Side-chain swaps in a nanobody directed at a Methylococcales ACT domain-containing protein

Target, an ACT domain-containing protein from Methylococcales: MRLPIIITASSNDHLLNNIMQFFLTQKVHISNVTLHTASDATATLLLSVHITDIQQLESLLEKALHLTGIINATRKK

Starting nanobody, numbered sequentially along the chain: QVQLVESGGGLVQPGGSLRLSCAASGSTFPDNGRGWYRQAPGKQRELVAHIYIRDITLYADSVKGRFTISRDNAKNTVYLQMNSLKPEDTAVYYCNEEEFRGSGGVWSYDFETASWGQGTQVTVSS

Computed backbone of the complex, before any changes:
């Protein structure tokens, strides 16, 4: 199933690479990514991810919070 | 419209090297994403390497340190240098292009509506 997620993070030159690499390492397909940068040096990524169940999604979001610079990672509703 | 043509595939022994090329013609832009994917018989297509704006690169764990993606914007061509090839690298290799959209502090890629090449066979066998 495909679900939208939101990641907020400190903006930096490696943010996109680190996040895309994380999902690739987890073998999670991403159908799109949108990046918003704000004047307060934060960034918001909207990603659409392909997962098998909600428990996979919850585990994935918990792991994403441990990436450097990540402030929050949640399902978009 | 963009048209993508892969070349450089072939038969090689384990430990060998190949360089794949993907030439784009038609409407293409330097900021578009370009990637290499592969599909072995009976398996799903998987990402091998990708290059984004500002030459940000991404590699599958199985190929890190062995494969290098690069591009030459003057020729609208991306390359995949494949070293230390293993039998498990045997697959049809496809290149793609994903449209970049950007305005102000917002930009995006859509990976589902990409343009794809026809593929080139890579076979690693003794």
């Amino acid at each position: 199933m495909r679900l939208p997620i939101i990641i907020t993070a400190s903006s930096n030159d490696h943010l996109l690479n680190n996040i895309m690499q994380f999902f690739l390492t987890q073998k999670v397909h991403i159908s799109n990514v949108t990046l918003h940068t704000a004047s307060d040096a934060t960034a918001t990524l909207l990603l659409s991810v392909h997962i098998t169940d909600i428990q996979q999604l919850e585990s994935l979001l918990e792991k994403a919070l441990h990436l450097t610079g990540i402030i929050n990672a949640t399902r978009k509703k | 419209q963009v048209q993508l043509v892969e070349s450089g595939g072939g038969l090689v022994q384990p430990g060998g090297s190949l360089r794949l090329s993907c030439a784009a013609s038609g409407s293409t832009f330097p900021d578009n994403g370009r990637g290499w994917y592969r599909q072995a018989p009976g398996k799903q297509r998987e990402l091998v390497a990708h290059i984004y704006i500002r030459d940000i690169t991404l590699y599958a764990d199985s190929v890190k340190g062995r494969f290098t993606i690069s591009r030459d914007n003057a020729k609208n061509t991306v390359y995949l240098q494949m070293n230390s090839l293993k039998p498990e690298d045997t697959a049809v290799y496809y290149c793609n292009e994903e449209e970049f959209r950007g305005s102000g502090g917002v930009w995006s890629y859509d990976f589902e509506t990409a343009s794809w090449g026809q593929g080139t066979q890579v076979t690693v066998s003794s």

All structures and effects on binding described here were computed, and none was measured in a laboratory.

Variant 1. Trp107Ile, in CDR3, made predicted binding much stronger than that of the starting design. Both side chains lay against target Leu16 and Leu35, with backbone hydrogen bonding to Leu35. Neighbouring binder Ser108 gained hydrogen bonds to target Val33 and Thr34, while binder Gly105 lost its backbone pairing with target Thr37. Compact, β-branched isoleucine may have better suited a segment running alongside a target strand. This variant became the reference.

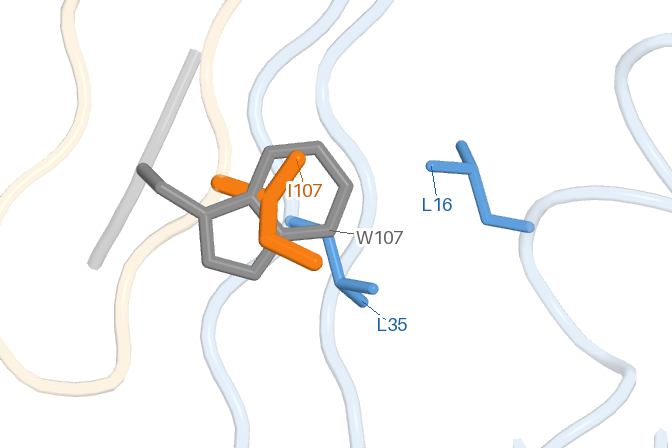
Trp107Ile beside target Leu16 and Leu35, with the old side chain gray, the new one orange and target residues blue. Throughout, dashed lines are the polar contacts of just the one model drawn; the text goes by what most predictions agree on, which may be fewer bonds.

Variant 2. Tyr109Pro, in CDR3, was predicted to reduce affinity greatly. Tyrosine had rested against target Val33 and paired with its backbone, whereas the variant could not be placed reliably on the target. Proline lacks an amide hydrogen and probably interrupted the strand pairing. The reference was kept.

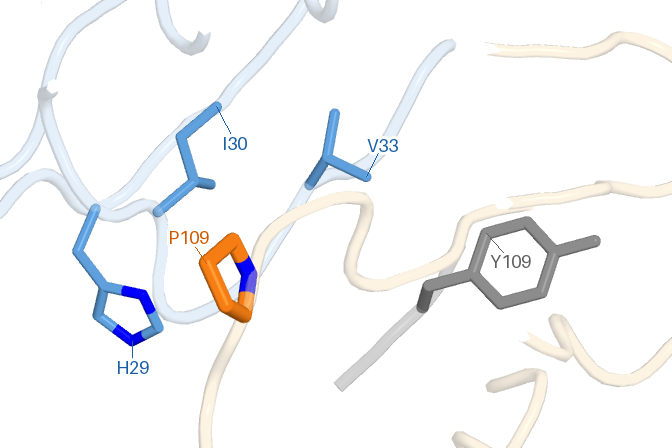
Tyr109Pro, overlaid on the earlier design's pose, with target His29, Ile30 and Val33.

Variant 3. Following Ile56Arg, in CDR2, predicted affinity increased. Isoleucine had touched Asn17 of the target helix; the longer, polar arginine hydrogen-bonded to the backbone of Asp13 in a target loop. Binder Tyr52 also engaged target Leu16 and Asn17, and binder Asp61 bonded to target Thr25, so the benefit may have been spread along the helix. The swap was carried forward.

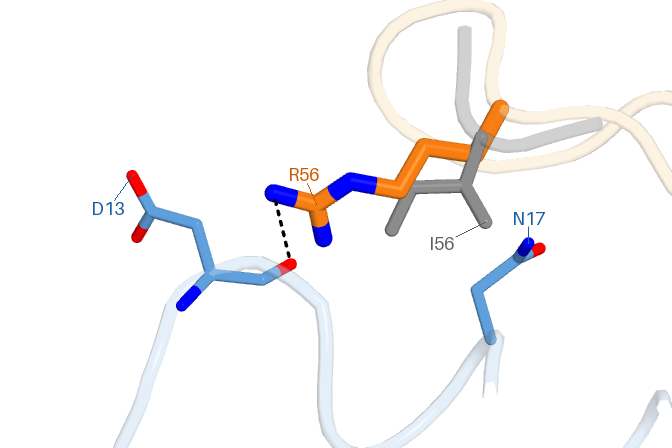
Ile56Arg with target Asp13 and Asn17.

Variant 4. For modelled binding, Ile107Met in CDR3 was very harmful and was not retained. Methionine kept the backbone pairing and side-chain contact with target Leu35. Despite gains elsewhere, however, binder Ser108 lost its hydrogen bonds to target Val33 and Thr34, and binder Tyr109 its side-chain contact with Val33. Like tryptophan, methionine lacks β-branching, suggesting that shape mattered here beyond hydrophobicity.

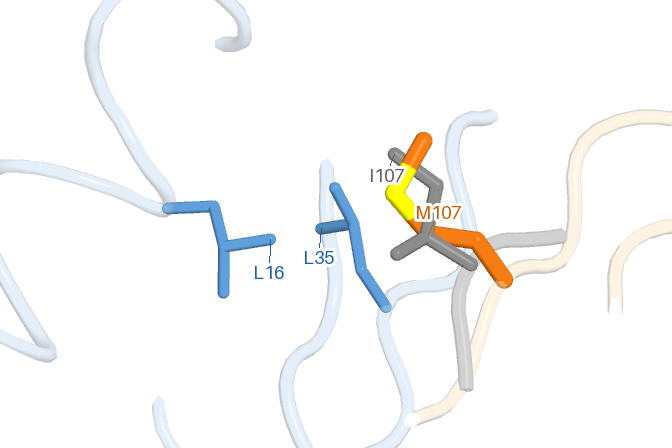
Ile107Met with target Leu16 and Leu35.

Variant 5. Phe29Ser in CDR1, together with Glu112Asp in CDR3, left predicted binding about unchanged. Binder position 29 made no consistent target contact with either side chain. Aspartate preserved the glutamate's contacts with target His29 and Ser31, adding a salt bridge to Arg2 and a hydrogen bond to Ser31 without evident benefit. Neither swap was kept.

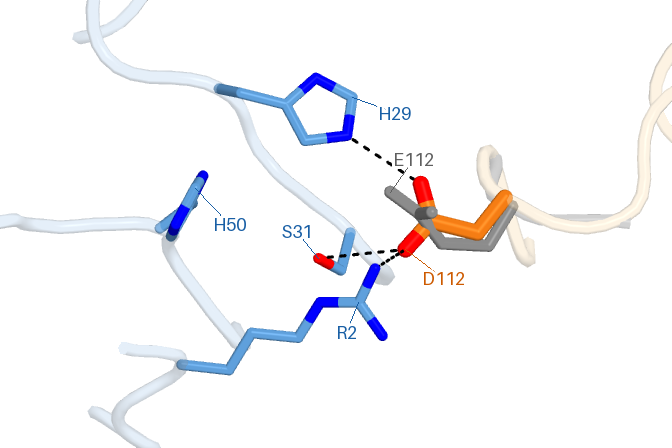
Glu112Asp with target Arg2, His29, Ser31 and His50.

Variant 6. Ser108Arg, in CDR3, made little difference to predicted binding. Arginine still hydrogen-bonded to target Thr34, but gave up serine's close packing there and its bond to the Val33 backbone. The position apparently had room for a much larger polar residue. The reference stood.

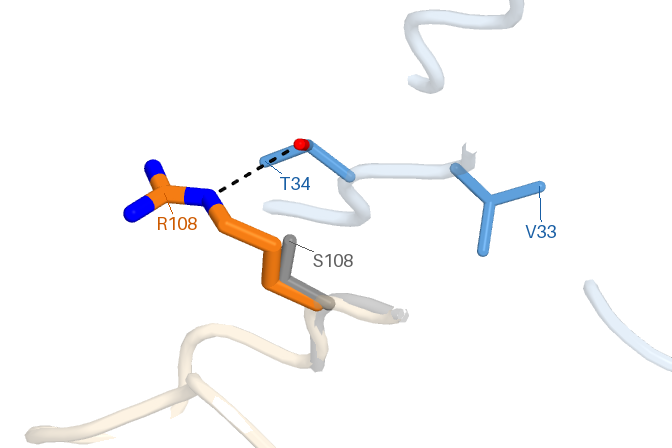
Ser108Arg with target Val33 and Thr34.

Variant 7. Arg56Leu in CDR2, combined with Phe111Pro in CDR3, was modelled as strongly affinity-reducing, and both were discarded. Arginine had bonded to the target Asp13 backbone. Phenylalanine had nestled among target Met20, Ile30, Ser31 and Val33 while pairing with the Ser31 backbone. The variant yielded no dependable binding geometry. Losing the arginine, the ring or the backbone amide hydrogen could each have contributed, but the swaps were not tested separately.

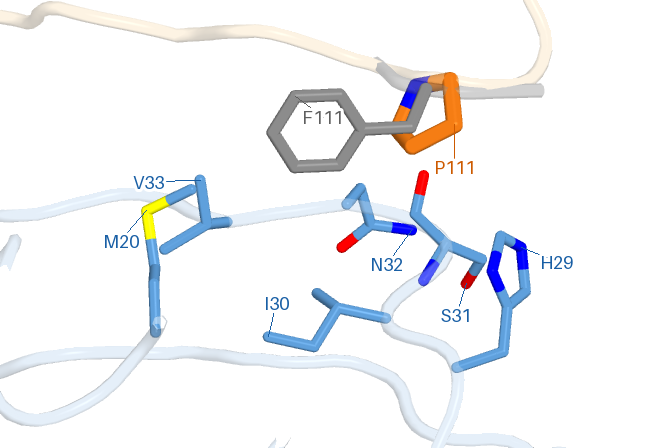
Phe111Pro, overlaid on the earlier design's pose, with target Met20 and His29 through Val33.

Variant 8. After Leu58Gly, in CDR2, predicted affinity fell sharply. Leucine had covered Met20 and Gln21 on the target helix, whereas glycine only grazed Asn17 and Gln21. Binder Tyr52 also lost a hydrogen bond to target Asn17. Removing the side chain probably left a gap against the helix. The reference was unchanged.

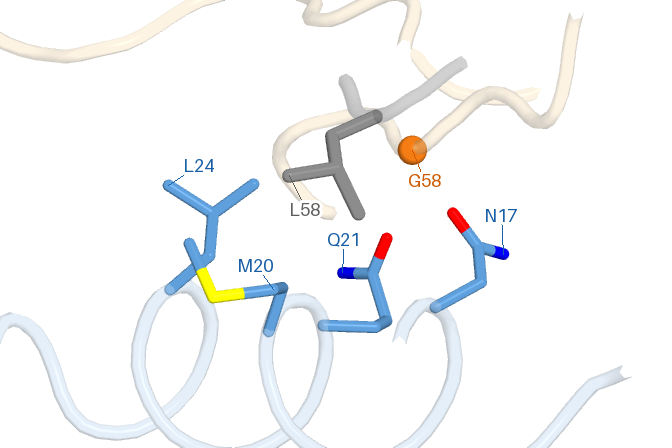
Leu58Gly with target Asn17, Met20, Gln21 and Leu24.

Variant 9. Val106Gln, in CDR3, was essentially inconsequential for computed binding and was not adopted. Side-chain contact shifted along the target strand from His36 to Thr34, and binder Thr57 lost its backbone hydrogen bond to target Asn17. These polar strand residues seemed to accept either a nonpolar or a polar neighbour.

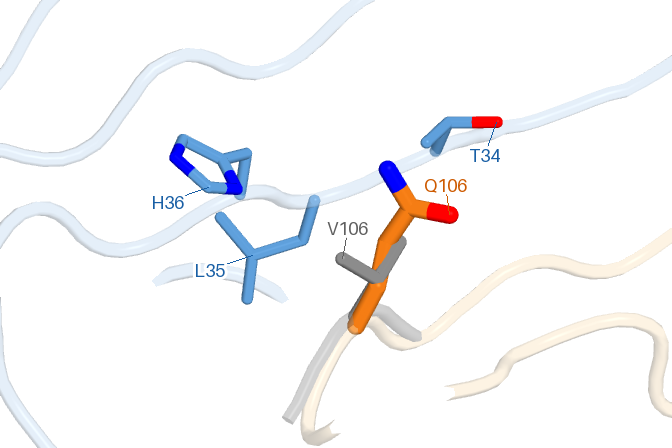
Val106Gln with target Thr34, Leu35 and His36.

Variant 10. With Leu58Gln, in CDR2, predicted binding was weaker than for the reference, which was retained. Glutamine kept contact with target Met20, hydrogen-bonded to its backbone and exchanged Gln21 for Leu24, while binder Asp61 let go of target Thr25. It plausibly filled space that glycine could not, but its amide was a poorer match than leucine for this partly nonpolar surface.

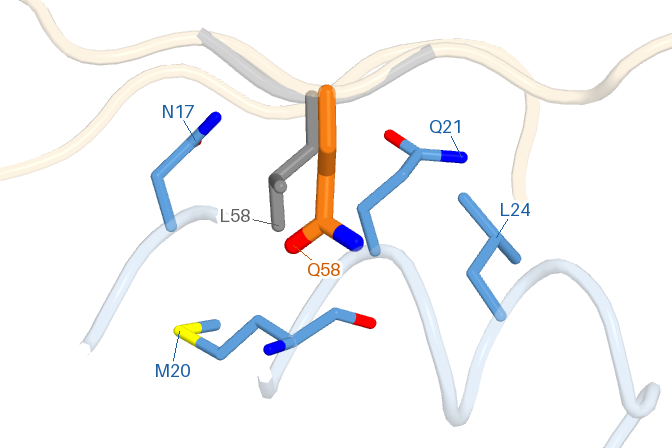
Leu58Gln with target Asn17, Met20, Gln21 and Leu24.

Variant 11. Tyr52Phe and Leu58Ile, both in CDR2, together made predicted binding stronger. Phenylalanine gave up tyrosine's hydrogen bonding to target Asn17, kept Leu16 and reached Met20. Isoleucine extended leucine's coverage of target Met20 and Gln21 to Asn17 and Leu24. Binder Arg54 gained a salt bridge to target Asp13, and binder Arg56 settled against target His14 and Asn17. A closer fit to the helix was a plausible cause, although neither swap could be credited alone. This variant became the reference.

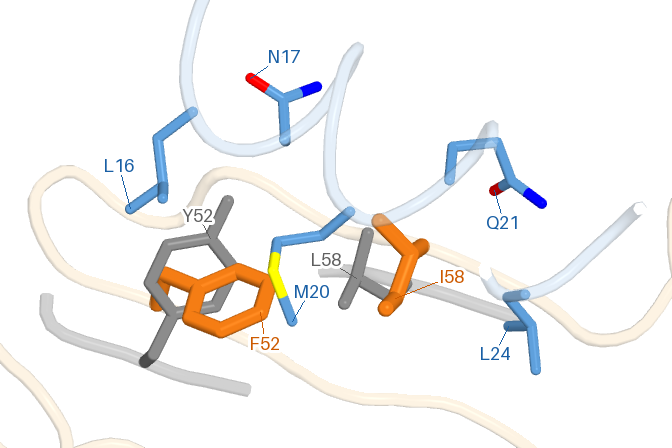
Tyr52Phe and Leu58Ile with target Leu16, Asn17, Met20, Gln21 and Leu24.

Variant 12. Glu112Asp, in CDR3 and now on its own, was predicted to be roughly affinity-neutral. The shorter acid retained the salt bridge to target Arg2 and the contact with Ser31 but lost the hydrogen bond to His29. Either length of acidic side chain appeared adequate, and glutamate was kept.

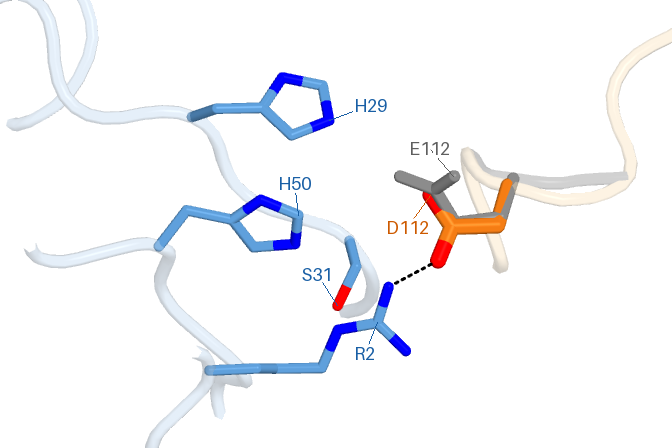
Glu112Asp with target Arg2, His29, Ser31 and His50.

Variant 13. Following Tyr59Leu, in CDR2, predicted affinity was largely maintained. Both residues hydrogen-bonded to target Gln21 through their own backbone, which probably explained why the side chain mattered little. The reference stayed the same.

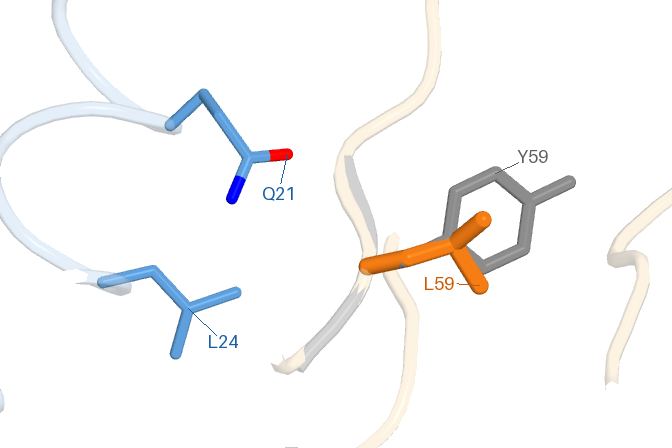
Tyr59Leu with target Gln21 and Leu24.

Variant 14. For modelled binding, Phe111Tyr in CDR3 was highly detrimental. Tyrosine retained contact with target Met20 and backbone pairing with Ser31, but no longer lay against Ile30, Asn32 or Val33. Binder Phe52 and Tyr109 also lost contact with target Met20 and Leu16, respectively. The added hydroxyl was probably too bulky or too polar for this largely hydrophobic site between helix and strand. Phenylalanine was kept.

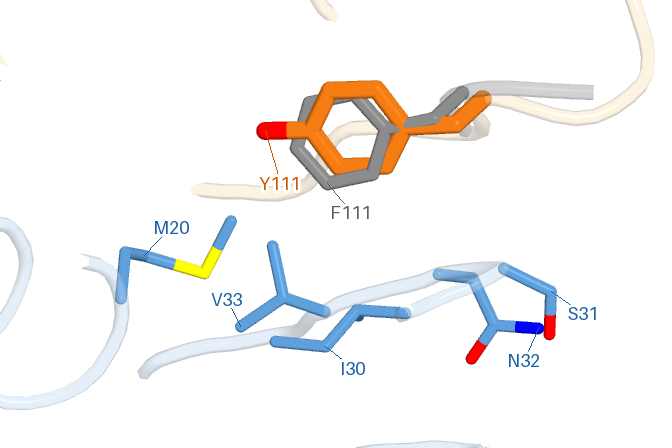
Phe111Tyr with target Met20 and Ile30 through Val33.

Variant 15. With Phe52Leu, in CDR2, predicted binding weakened relative to the reference. Leucine touched target Met20 but no longer Leu16. Binder Arg54 lost its salt bridge to target Asp13, and binder Arg56 its contacts with Asp13 and His14. An aromatic ring may have been needed to reach Leu16 and steady the nearby arginines. The swap was dropped.

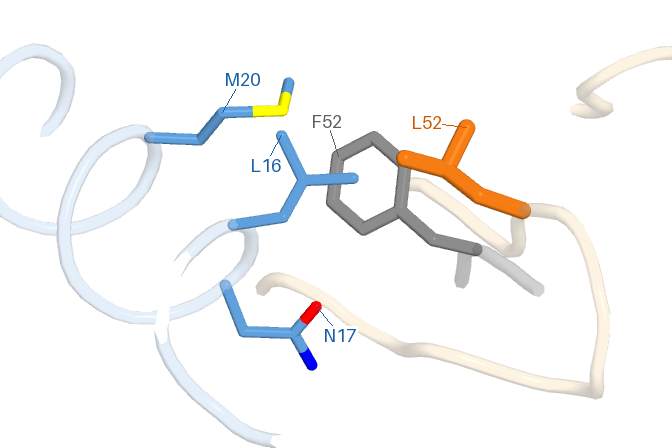
Phe52Leu with target Leu16, Asn17 and Met20.

Variant 16. Ser108Asn, in CDR3, made predicted binding scarcely different and was not carried forward. Asparagine reproduced serine's hydrogen bonds to target Thr34 and the Val33 backbone and added a bond to Asn32, while binder Phe111 lost contact with that residue. As with arginine, a larger polar side chain seemed to be tolerated without advantage.

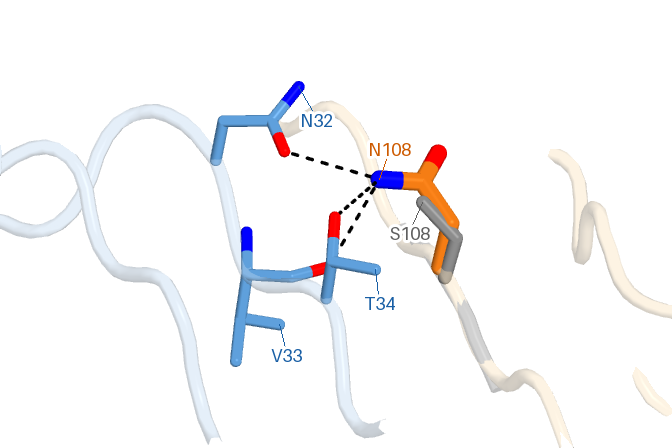
Ser108Asn with target Asn32, Val33 and Thr34.

The best design overall was variant 11, which carried Tyr52Phe, Ile56Arg, Leu58Ile and Trp107Ile. Its interface was modelled with confidence, and it was predicted to bind far better than the starting nanobody.

Final sequence: QVQLVESGGGLVQPGGSLRLSCAASGSTFPDNGRGWYRQAPGKQRELVAHIFIRDRTIYADSVKGRFTISRDNAKNTVYLQMNSLKPEDTAVYYCNEEEFRGSGGVISYDFETASWGQGTQVTVSS

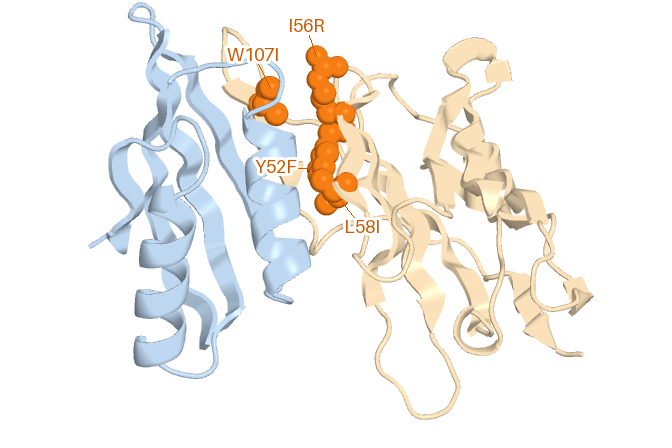
The whole final complex, with the target pale blue, the binder pale orange and side chains that differ from the start as orange spheres.

Overall, the predictions favored a binder that engaged both the target strand from Ser31 to Thr37 and the adjacent helix. Along the strand, they favored CDR3 backbone pairing through binder positions 107, 109 and 111, with β-branched isoleucine at 107 against target Leu35 and phenylalanine at 111 among target Met20, Ile30 and Val33. On the helix, they favored an aromatic ring at binder position 52 against target Leu16 and Met20, and a branched aliphatic residue at 58 over target Met20 and Gln21. Arginine at binder position 56 suited the target's Asp13 loop.

Binder positions 59, 106, 108 and 112 tolerated the swaps tried, although only polar residues were examined at 108 and only acidic ones at 112. The predictions argued against proline in the paired stretch of CDR3 (tested alone only at 109), tryptophan or methionine at 107, tyrosine at 111, leucine at 52, and glycine or glutamine at 58.